A binder for this site on an FCP1 homology domain-containing protein from Gammaproteobacteria faces a mixed chemical problem. Loops present hydrophobic side chains and exposed backbone, while an adjoining helix carries acidic and basic residues close together. The binder, a nanobody, has to accommodate both surfaces at once.

The target sequence is: MGPLPSIHVVLFLDFDGVVHKCQNESFERMHLIERLLDASPSMFIVISSSWRECGSITYLKSLFRSPYRDRVIGATPSLYLPSGSIGVRAAECEDFVTRHKVKAFICLDDDATLFPPEYPHLFRTDYYTGVNEKDLTDLIARYNVLMTRFY

The starting nanobody is: EVQLQASGGGFVQPGGSLRLSCAASGSSDDLNRVGWFRQAPGKEREFVSAIIGAIIEMSYYADSVKGRFTISRDNSKNTVYLQMNSLRAEDTATYYCAPPIRRGNPNDDGYWGQGTQVTVSS

Modelled complex:
């Protein structure tokens, strides 16, 4: 991964239940992520989805339309932790945050069981719909709050 | 140079306790991702415990040590501790502290440094 820009908000992006309904793999909601990136010029994507375990970063970037691929800057690690561990997605995101000195971030995910209770960085979507128009409005607002707070 | 250094091992009877220390020689940020690992002679290295996260601490334990071992972090002393209670003979091993291991990255063991020997024997 190249150096992180000095002004940034990282979006840790899950796929299933976020960019599409459930696990239907349609990517029908990806256009909302694109609009989020358009409205959030300092936002960069790090893929946190289980899809990162089966695909190369090149393949994962190819899932985004060409203008947005350069906004995808990496993927979280999969950590060797005991089976059934709680909050593993949060731990994997936090490992990335520490290693890359991320200042501000949002975890966009449908599954709260992958995070500590009331984890402040979690923006939770509805698994059955994926990200929606209201979520987009709220995510842009959160991005702007983070930009003011850290920059 | 050594980034994380384990110490505090020793000899103890079954049922006894020891506290291991993992001291960071660099930035306190090194404490935001610390794992404990152990290796007994003739066995593969195994995960023991980890503490991860800057503000929200997430602690993890191998099933074999849950309820007996406690991981904690003291940023003022630039140290992570592993409190080991109710020790058993099978806990005998060299203990190492290092960043958590990332899957698919086998050389990501980092610099493990010298371990500290824990011997549990009657």
């Amino acid at each position: 991964m190249g150096p992180l820009p000095s002004i940034h908000v990282v979006l840790f992006l899950d796929f299933d239940g976020v960019v599409h309904k459930c696990q239907n793999e349609s990517f029908e909601r990806m256009h909302l992520i694109e609009r989020l990136l358009d409205a959030s010029p300092s936002m960069f994507i790090v893929i946190s989805s289980s899809w990162r375990e089966c695909g190369s970063i090149t393949y994962l970037k190819s899932l985004f339309r060409s203008p947005y691929r350069d906004r995808v800057i990496g993927a979280t690690p999969s950590l060797y932790l005991p089976s059934g561990s709680i909050g593993v997605r949060a731990a994997e995101c936090e490992d990335f945050v520490t290693r890359h000195k991320v200042k501000a971030f949002i975890c966009l995910d449908d599954d709260a069981t992958l995070f500590p209770p009331e984890y402040p960085h979690l923006f939770r979507t509805d698994y059955y719909t994926g990200v929606n128009e209201k979520d987009l409005t709220d995510l842009i607002a959160r991005y702007n709050v983070l930009m003011t707070r850290f920059y | 140079e050594v980034q994380l250094q384990a110490s505090g091992g020793g000899f103890v009877q079954p049922g006894g306790s020891l506290r291991l220390s993992c001291a960071a020689s660099g930035s306190s940020d090194d404490l935001n991702r610390v794992g404990w690992f152990r290796q007994a002679p003739g066995k593969e290295r195994e995960f023991v415990s980890a503490i991860i996260g800057a503000i929200i601490e997430m602690s993890y334990y191998a099933d074999s040590v849950k309820g007996r071992f406690t991981i904690s972090r003291d940023n003022s002393k630039n140290t992570v501790y592993l409190q080991m209670n109710s020790l058993r003979a099978e806990d005998t091993a060299t203990y190492y502290c290092a960043p958590p291991i990332r899957r698919g990255n086998p050389n990501d063991d980092g610099y493990w440094g010298q371990g500290t020997q824990v011997t549990v024997s009657s």

None of these binders has been made or assayed, and their structures and binding effects are all predictions. Numbering is sequential along each chain and follows no antibody scheme. Each candidate is made from, and compared with, the best design so far, called the reference, which is initially the starting nanobody.

## Candidate 1: Pro100→Trp

Pro100→Trp in CDR3 renders the binder far less adherent to the target in the prediction. Proline only grazes target Leu79, yet with tryptophan no reliable binding arrangement emerges. The proline may shape the loop, or the indole may be too large. The reference stands.

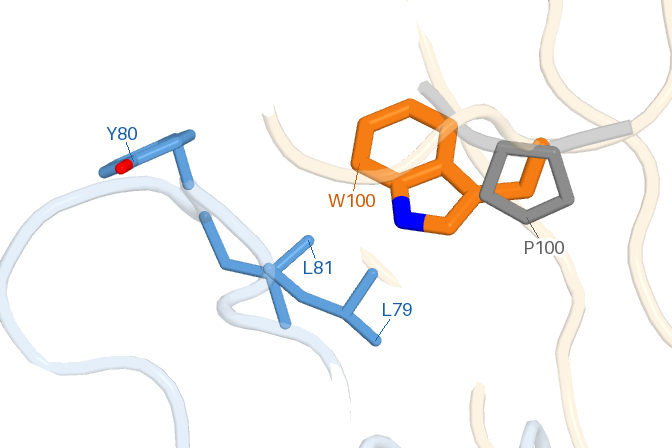
Pro100→Trp is shown with the old side chain in gray, the new in orange, and target Leu79, Tyr80 and Leu81 in blue. Only one of the repeated predictions is pictured each time, with dashes for its possible hydrogen bonds; the discussion ignores those that don't recur across predictions.

## Candidate 2: Arg33→Tyr

For predicted binding, Arg33→Tyr in CDR1 is strongly unfavorable. Arginine lies against target Asp95, Thr98 and Arg99, forming a salt bridge with the aspartate but approaching the like charge of Arg99. Tyrosine still touches Asp95 and Thr98. Any relief from repulsion apparently fails to pay for replacing the salt bridge with a bulky ring, and the substitution is dropped.

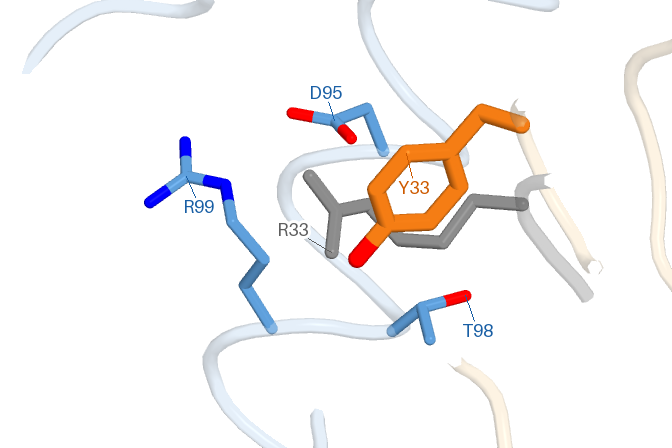
Arg33→Tyr is shown with target Asp95, Thr98 and Arg99.

## Candidate 3: Arg103→Ile

The binder is modified through Arg103→Ile in CDR3, and its predicted affinity falls sharply. Arginine rests against target Ser78 and Tyr80, hydrogen-bonding backbone to backbone with Ser78. Isoleucine holds no lasting contact, suggesting that this backbone pairing depends on the side chain. The reference is retained.

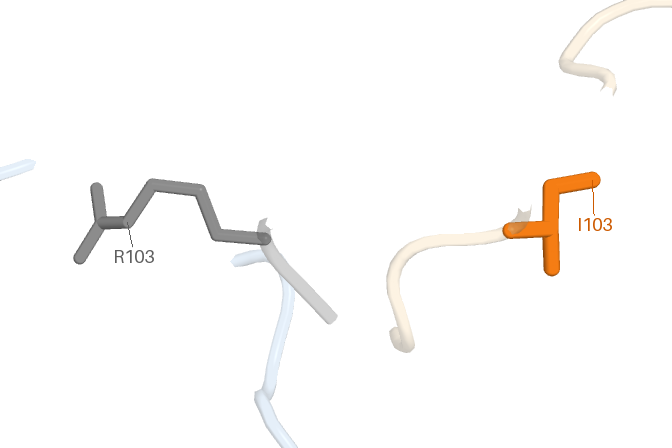
Arg103→Ile is shown with the old binder overlaid on the new pose and no target residue near enough to draw.

## Candidate 4: Met58→Phe

The effect of Met58→Phe in CDR2, judged against the reference, is a reduction in predicted binding. Both side chains meet target Ala90, Ala91, Glu94 and Pro116, but the backbone of binder Ala54 loses its hydrogen bond to target Glu94. A rigid ring may fit less comfortably than flexible methionine, which stays.

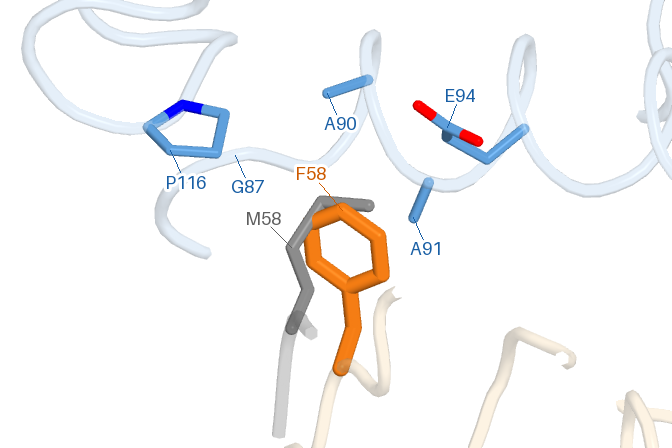
Met58→Phe is shown with target Gly87, Ala90, Ala91, Glu94 and Pro116.

## Candidate 5: Gly53→Asp

Gly53→Asp in CDR2 leaves the binder with a much weaker modelled hold. Glycine brushes target Glu94, whereas aspartate finds no steady partner and the binder shifts. Repulsion between carboxylates is a plausible cause, as is the loss of glycine's backbone freedom. The candidate is set aside.

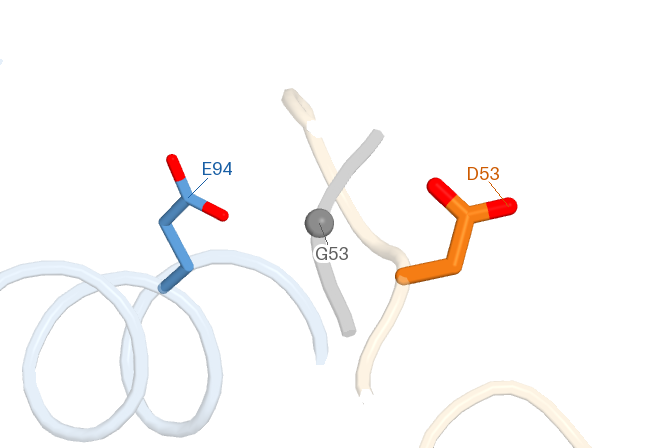
Gly53→Asp is shown with target Glu94.

## Candidate 6: Met58→Arg

Met58→Arg is computed to be unfavorable for binding. Arginine forms a salt bridge with target Glu94 and still reaches Pro116, but gives up methionine's contacts with Ala90 and Ala91 as the pose moves. Taken with phenylalanine, this suggests a need for both flexibility and nonpolar character. Methionine is kept.

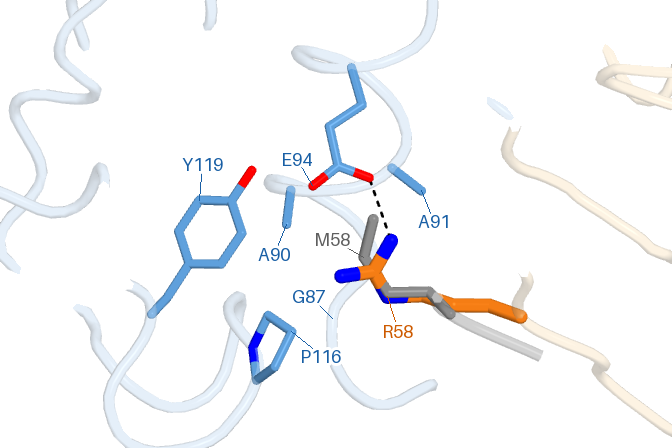
Met58→Arg is shown with target Gly87, Ala90, Ala91, Glu94, Pro116 and Tyr119.

## Candidate 7: Ile52→Gly

With Ile52→Gly in CDR2, expected affinity drops steeply. Isoleucine sits against target Ala91, and without that side chain the binder cannot be placed with confidence. Hydrophobic bulk here probably helps seat the loop. The reference is unchanged.

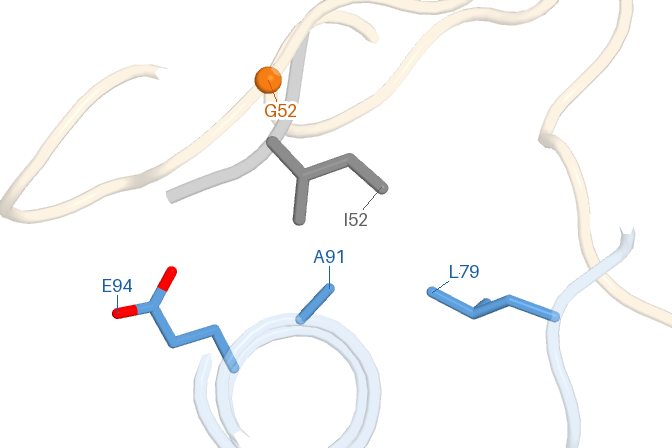
Ile52→Gly is shown with target Leu79, Ala91 and Glu94.

## Candidate 8: Arg102→Ile

Relative to the reference, Arg102→Ile in CDR3 brings a large reduction in predicted binding. Arginine touches target Pro77 and, despite the like charge, Arg99. Isoleucine instead lies along target Ser78, Leu79 and Tyr80, pairing backbones with Ser78. Binder Arg33 meanwhile loses contact with target Thr98 and Arg99, which may help outweigh these gains. The substitution is discarded.

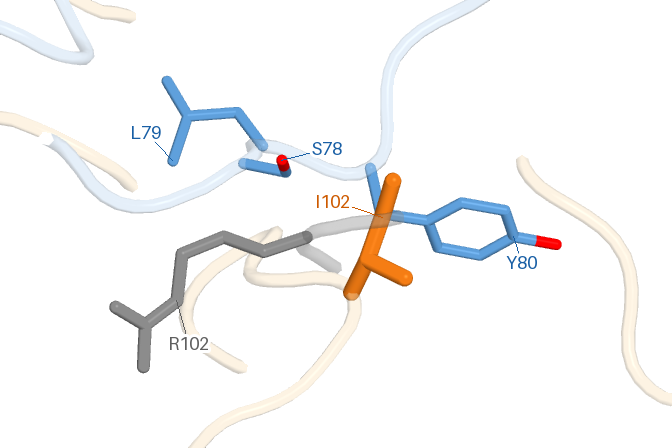
Arg102→Ile is shown with target Ser78, Leu79 and Tyr80, the old binder overlaid on the new pose.

## Candidate 9: Arg102→Phe

Arg102→Phe makes the binder cling far less well in the model. Phenylalanine trades arginine's contacts for only a backbone hydrogen bond with target Ser78. Since branched and aromatic hydrophobes both fare poorly, the position seems to prefer a long, charged side chain, and arginine remains.

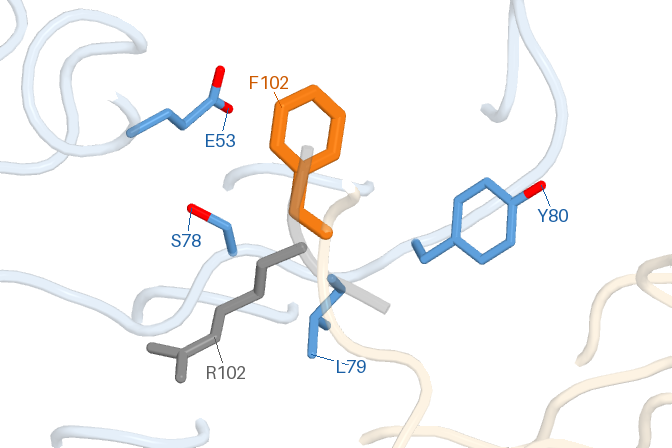
Arg102→Phe is shown with target Glu53, Ser78, Leu79 and Tyr80, the old binder overlaid on the new pose.

## Candidate 10: Gly104→Arg

For Gly104→Arg in CDR3, the binding prediction is unfavorable. Neither residue touches the target consistently, so direct contacts do not explain the result, although altered loop flexibility could. The reference keeps its glycine.

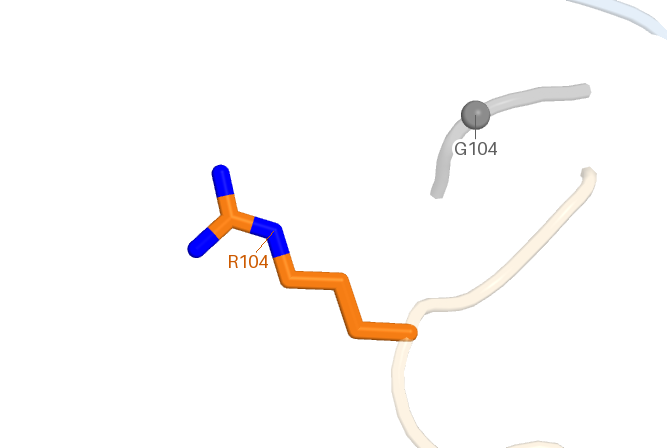
Gly104→Arg is shown with the old binder overlaid on the new pose and no target residue within drawing range.

## Candidate 11: Ile101→Asn

When CDR3 is altered through Ile101→Asn, computed affinity falls a long way. Isoleucine leans on target Tyr80 and hydrogen-bonds with it backbone to backbone, while the asparagine variant has no dependable pose. A small polar amide presumably cannot replace that nonpolar packing. The change is not adopted.

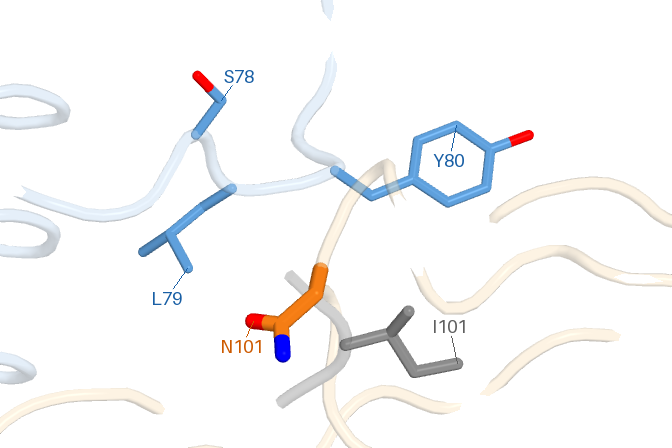
Ile101→Asn is shown with target Ser78, Leu79 and Tyr80.

## Candidate 12: Ala50→Trp

The predicted effect of Ala50→Trp in CDR2 is weaker binding than the reference. Alanine scarcely reaches target Leu81, whereas tryptophan contacts both Leu81 and Ala91. The pose shifts, however, and the binder's framework Phe47 loses Leu81, so the indole appears to displace existing packing. Alanine is retained.

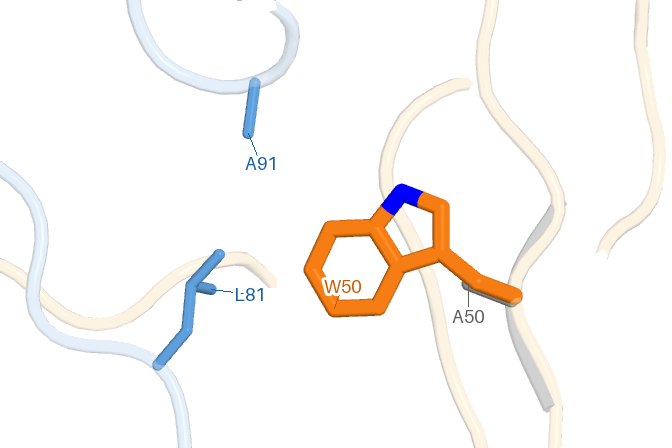
Ala50→Trp is shown with target Leu81 and Ala91, the old binder overlaid on the new pose.

## Candidate 13: Asp29→Asn

Asp29→Asn in CDR1 is predicted to loosen the binder's grip greatly. Aspartate skims target Thr98 and Lys101, and asparagine has no persistent contact. Lost attraction to the lysine may contribute, but such faint contacts hardly explain so large an effect. The reference holds.

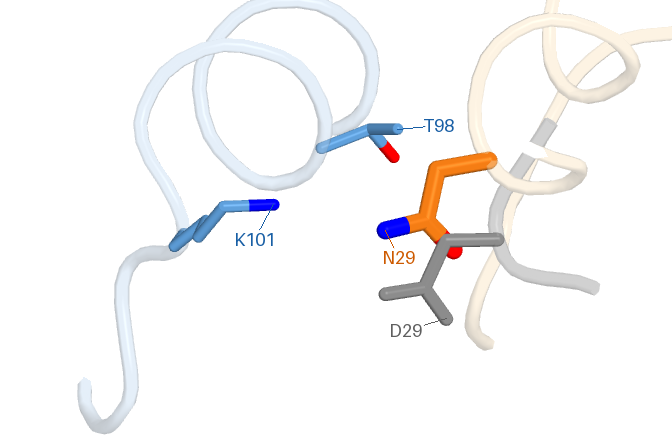
Asp29→Asn is shown with target Thr98 and Lys101.

## Candidate 14: Arg33→Asn

Arg33→Asn is favorable for modelled binding. The salt bridge to target Asp95 and the like-charge approach to Arg99 give way to hydrogen bonds with target Thr98 and the Glu94 backbone. Binder Pro100 also gains contact with target Leu79 and a backbone hydrogen bond to Arg99. Because tyrosine removes the charge too, the benefit probably depends on asparagine's compact, hydrogen-bonding amide. This candidate becomes the reference.

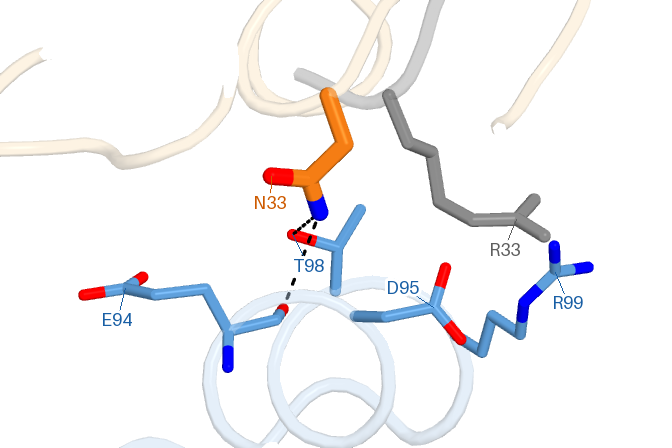
Arg33→Asn is shown with target Glu94, Asp95, Thr98 and Arg99.

## Candidate 15: Arg103→Thr

The new reference is modified through Arg103→Thr, and its expected affinity declines. Arginine here runs along target Ser78, Leu79 and Tyr80, hydrogen-bonding to the backbones of Ser78 and Leu79. Threonine sustains none of this. Like isoleucine, it is short and β-branched, and may lack the necessary reach. Arginine stays.

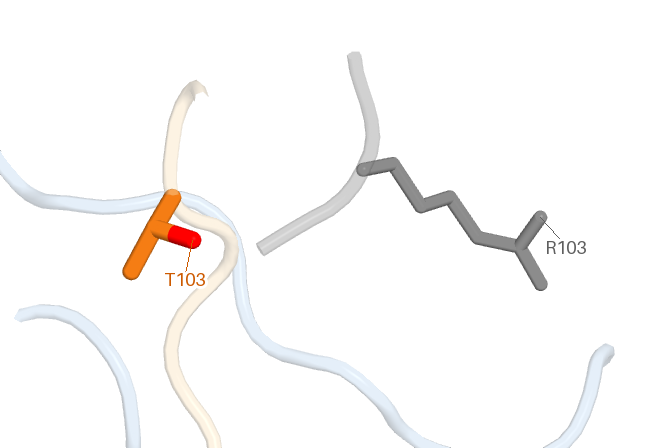
Arg103→Thr is shown with the old binder overlaid on the new pose and no target residue close enough to appear.

## Candidate 16: Ile52→Leu

The effect of Ile52→Leu, judged against the reference, is a large improvement in predicted binding. Isoleucine touches only target Ala91, while leucine also reaches Leu79 and Leu81. Moving the branch outward seems to let it bridge helix and loop. The pose shifts, and binder Asn33 loses its hydrogen bonds to the helix as binder Asp29 gains bonds to target Thr98 and Arg99. The substitution is carried forward.

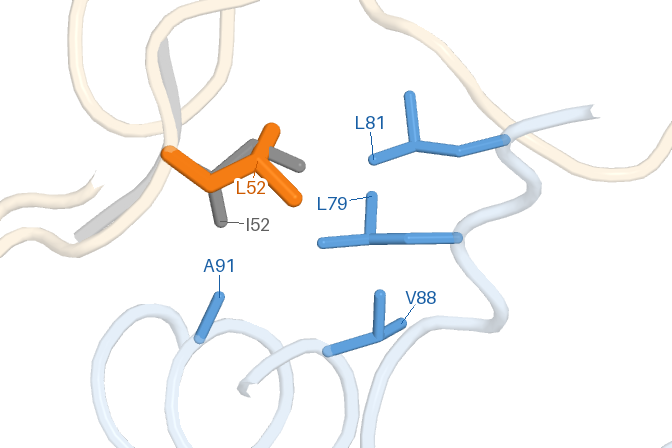
Ile52→Leu is shown with target Leu79, Leu81, Val88 and Ala91, the old binder overlaid on the new pose.

## The resulting interface

The best design overall combines Arg33→Asn and Ile52→Leu. Its interface is modelled with confidence, and it is predicted to bind far better than the starting nanobody.

Its sequence is: EVQLQASGGGFVQPGGSLRLSCAASGSSDDLNNVGWFRQAPGKEREFVSAILGAIIEMSYYADSVKGRFTISRDNSKNTVYLQMNSLRAEDTATYYCAPPIRRGNPNDDGYWGQGTQVTVSS

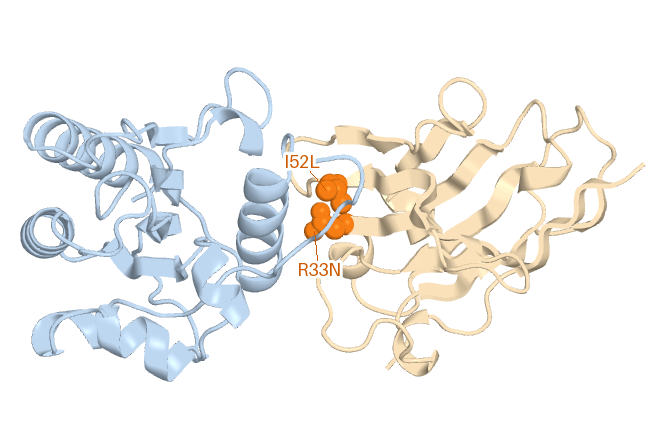
The whole complex is shown with the target in pale blue, the binder in pale orange, and the side chains from Arg33→Asn and Ile52→Leu as orange spheres.

The predictions favor a hydrophobic center in which binder Leu52 spans target Leu79, Leu81 and Ala91, with framework Phe47 and Tyr60 also covering Leu81. Alongside, the backbone of binder Ala54, Ile55 and Ile56 hydrogen-bonds to target Glu94, while binder Ile56 and a flexible, nonpolar Met58 meet target Pro116.

Around that center they favor polar partners. Binder Asp29 and Asn32 hydrogen-bond to the target helix, and binder Asp30 and Arg102 form salt bridges with target Arg99 and Glu53, respectively. Binder position 33 does best with compact asparagine, though its final contact is with target Leu79. CDR3 is best left with Pro100, which pairs backbones with target Tyr80, and with Ile101 and Arg103, although these two make no steady contact in the final pose.

In the backgrounds tried, the predictions argue against bulky aromatics at binder positions 33, 50, 58 and 100, hydrophobes at 102, and β-branched residues at 103. They also disfavor neutralizing Asp29, removing the side chain at 52, or introducing aspartate at 53 or arginine at 58 or 104.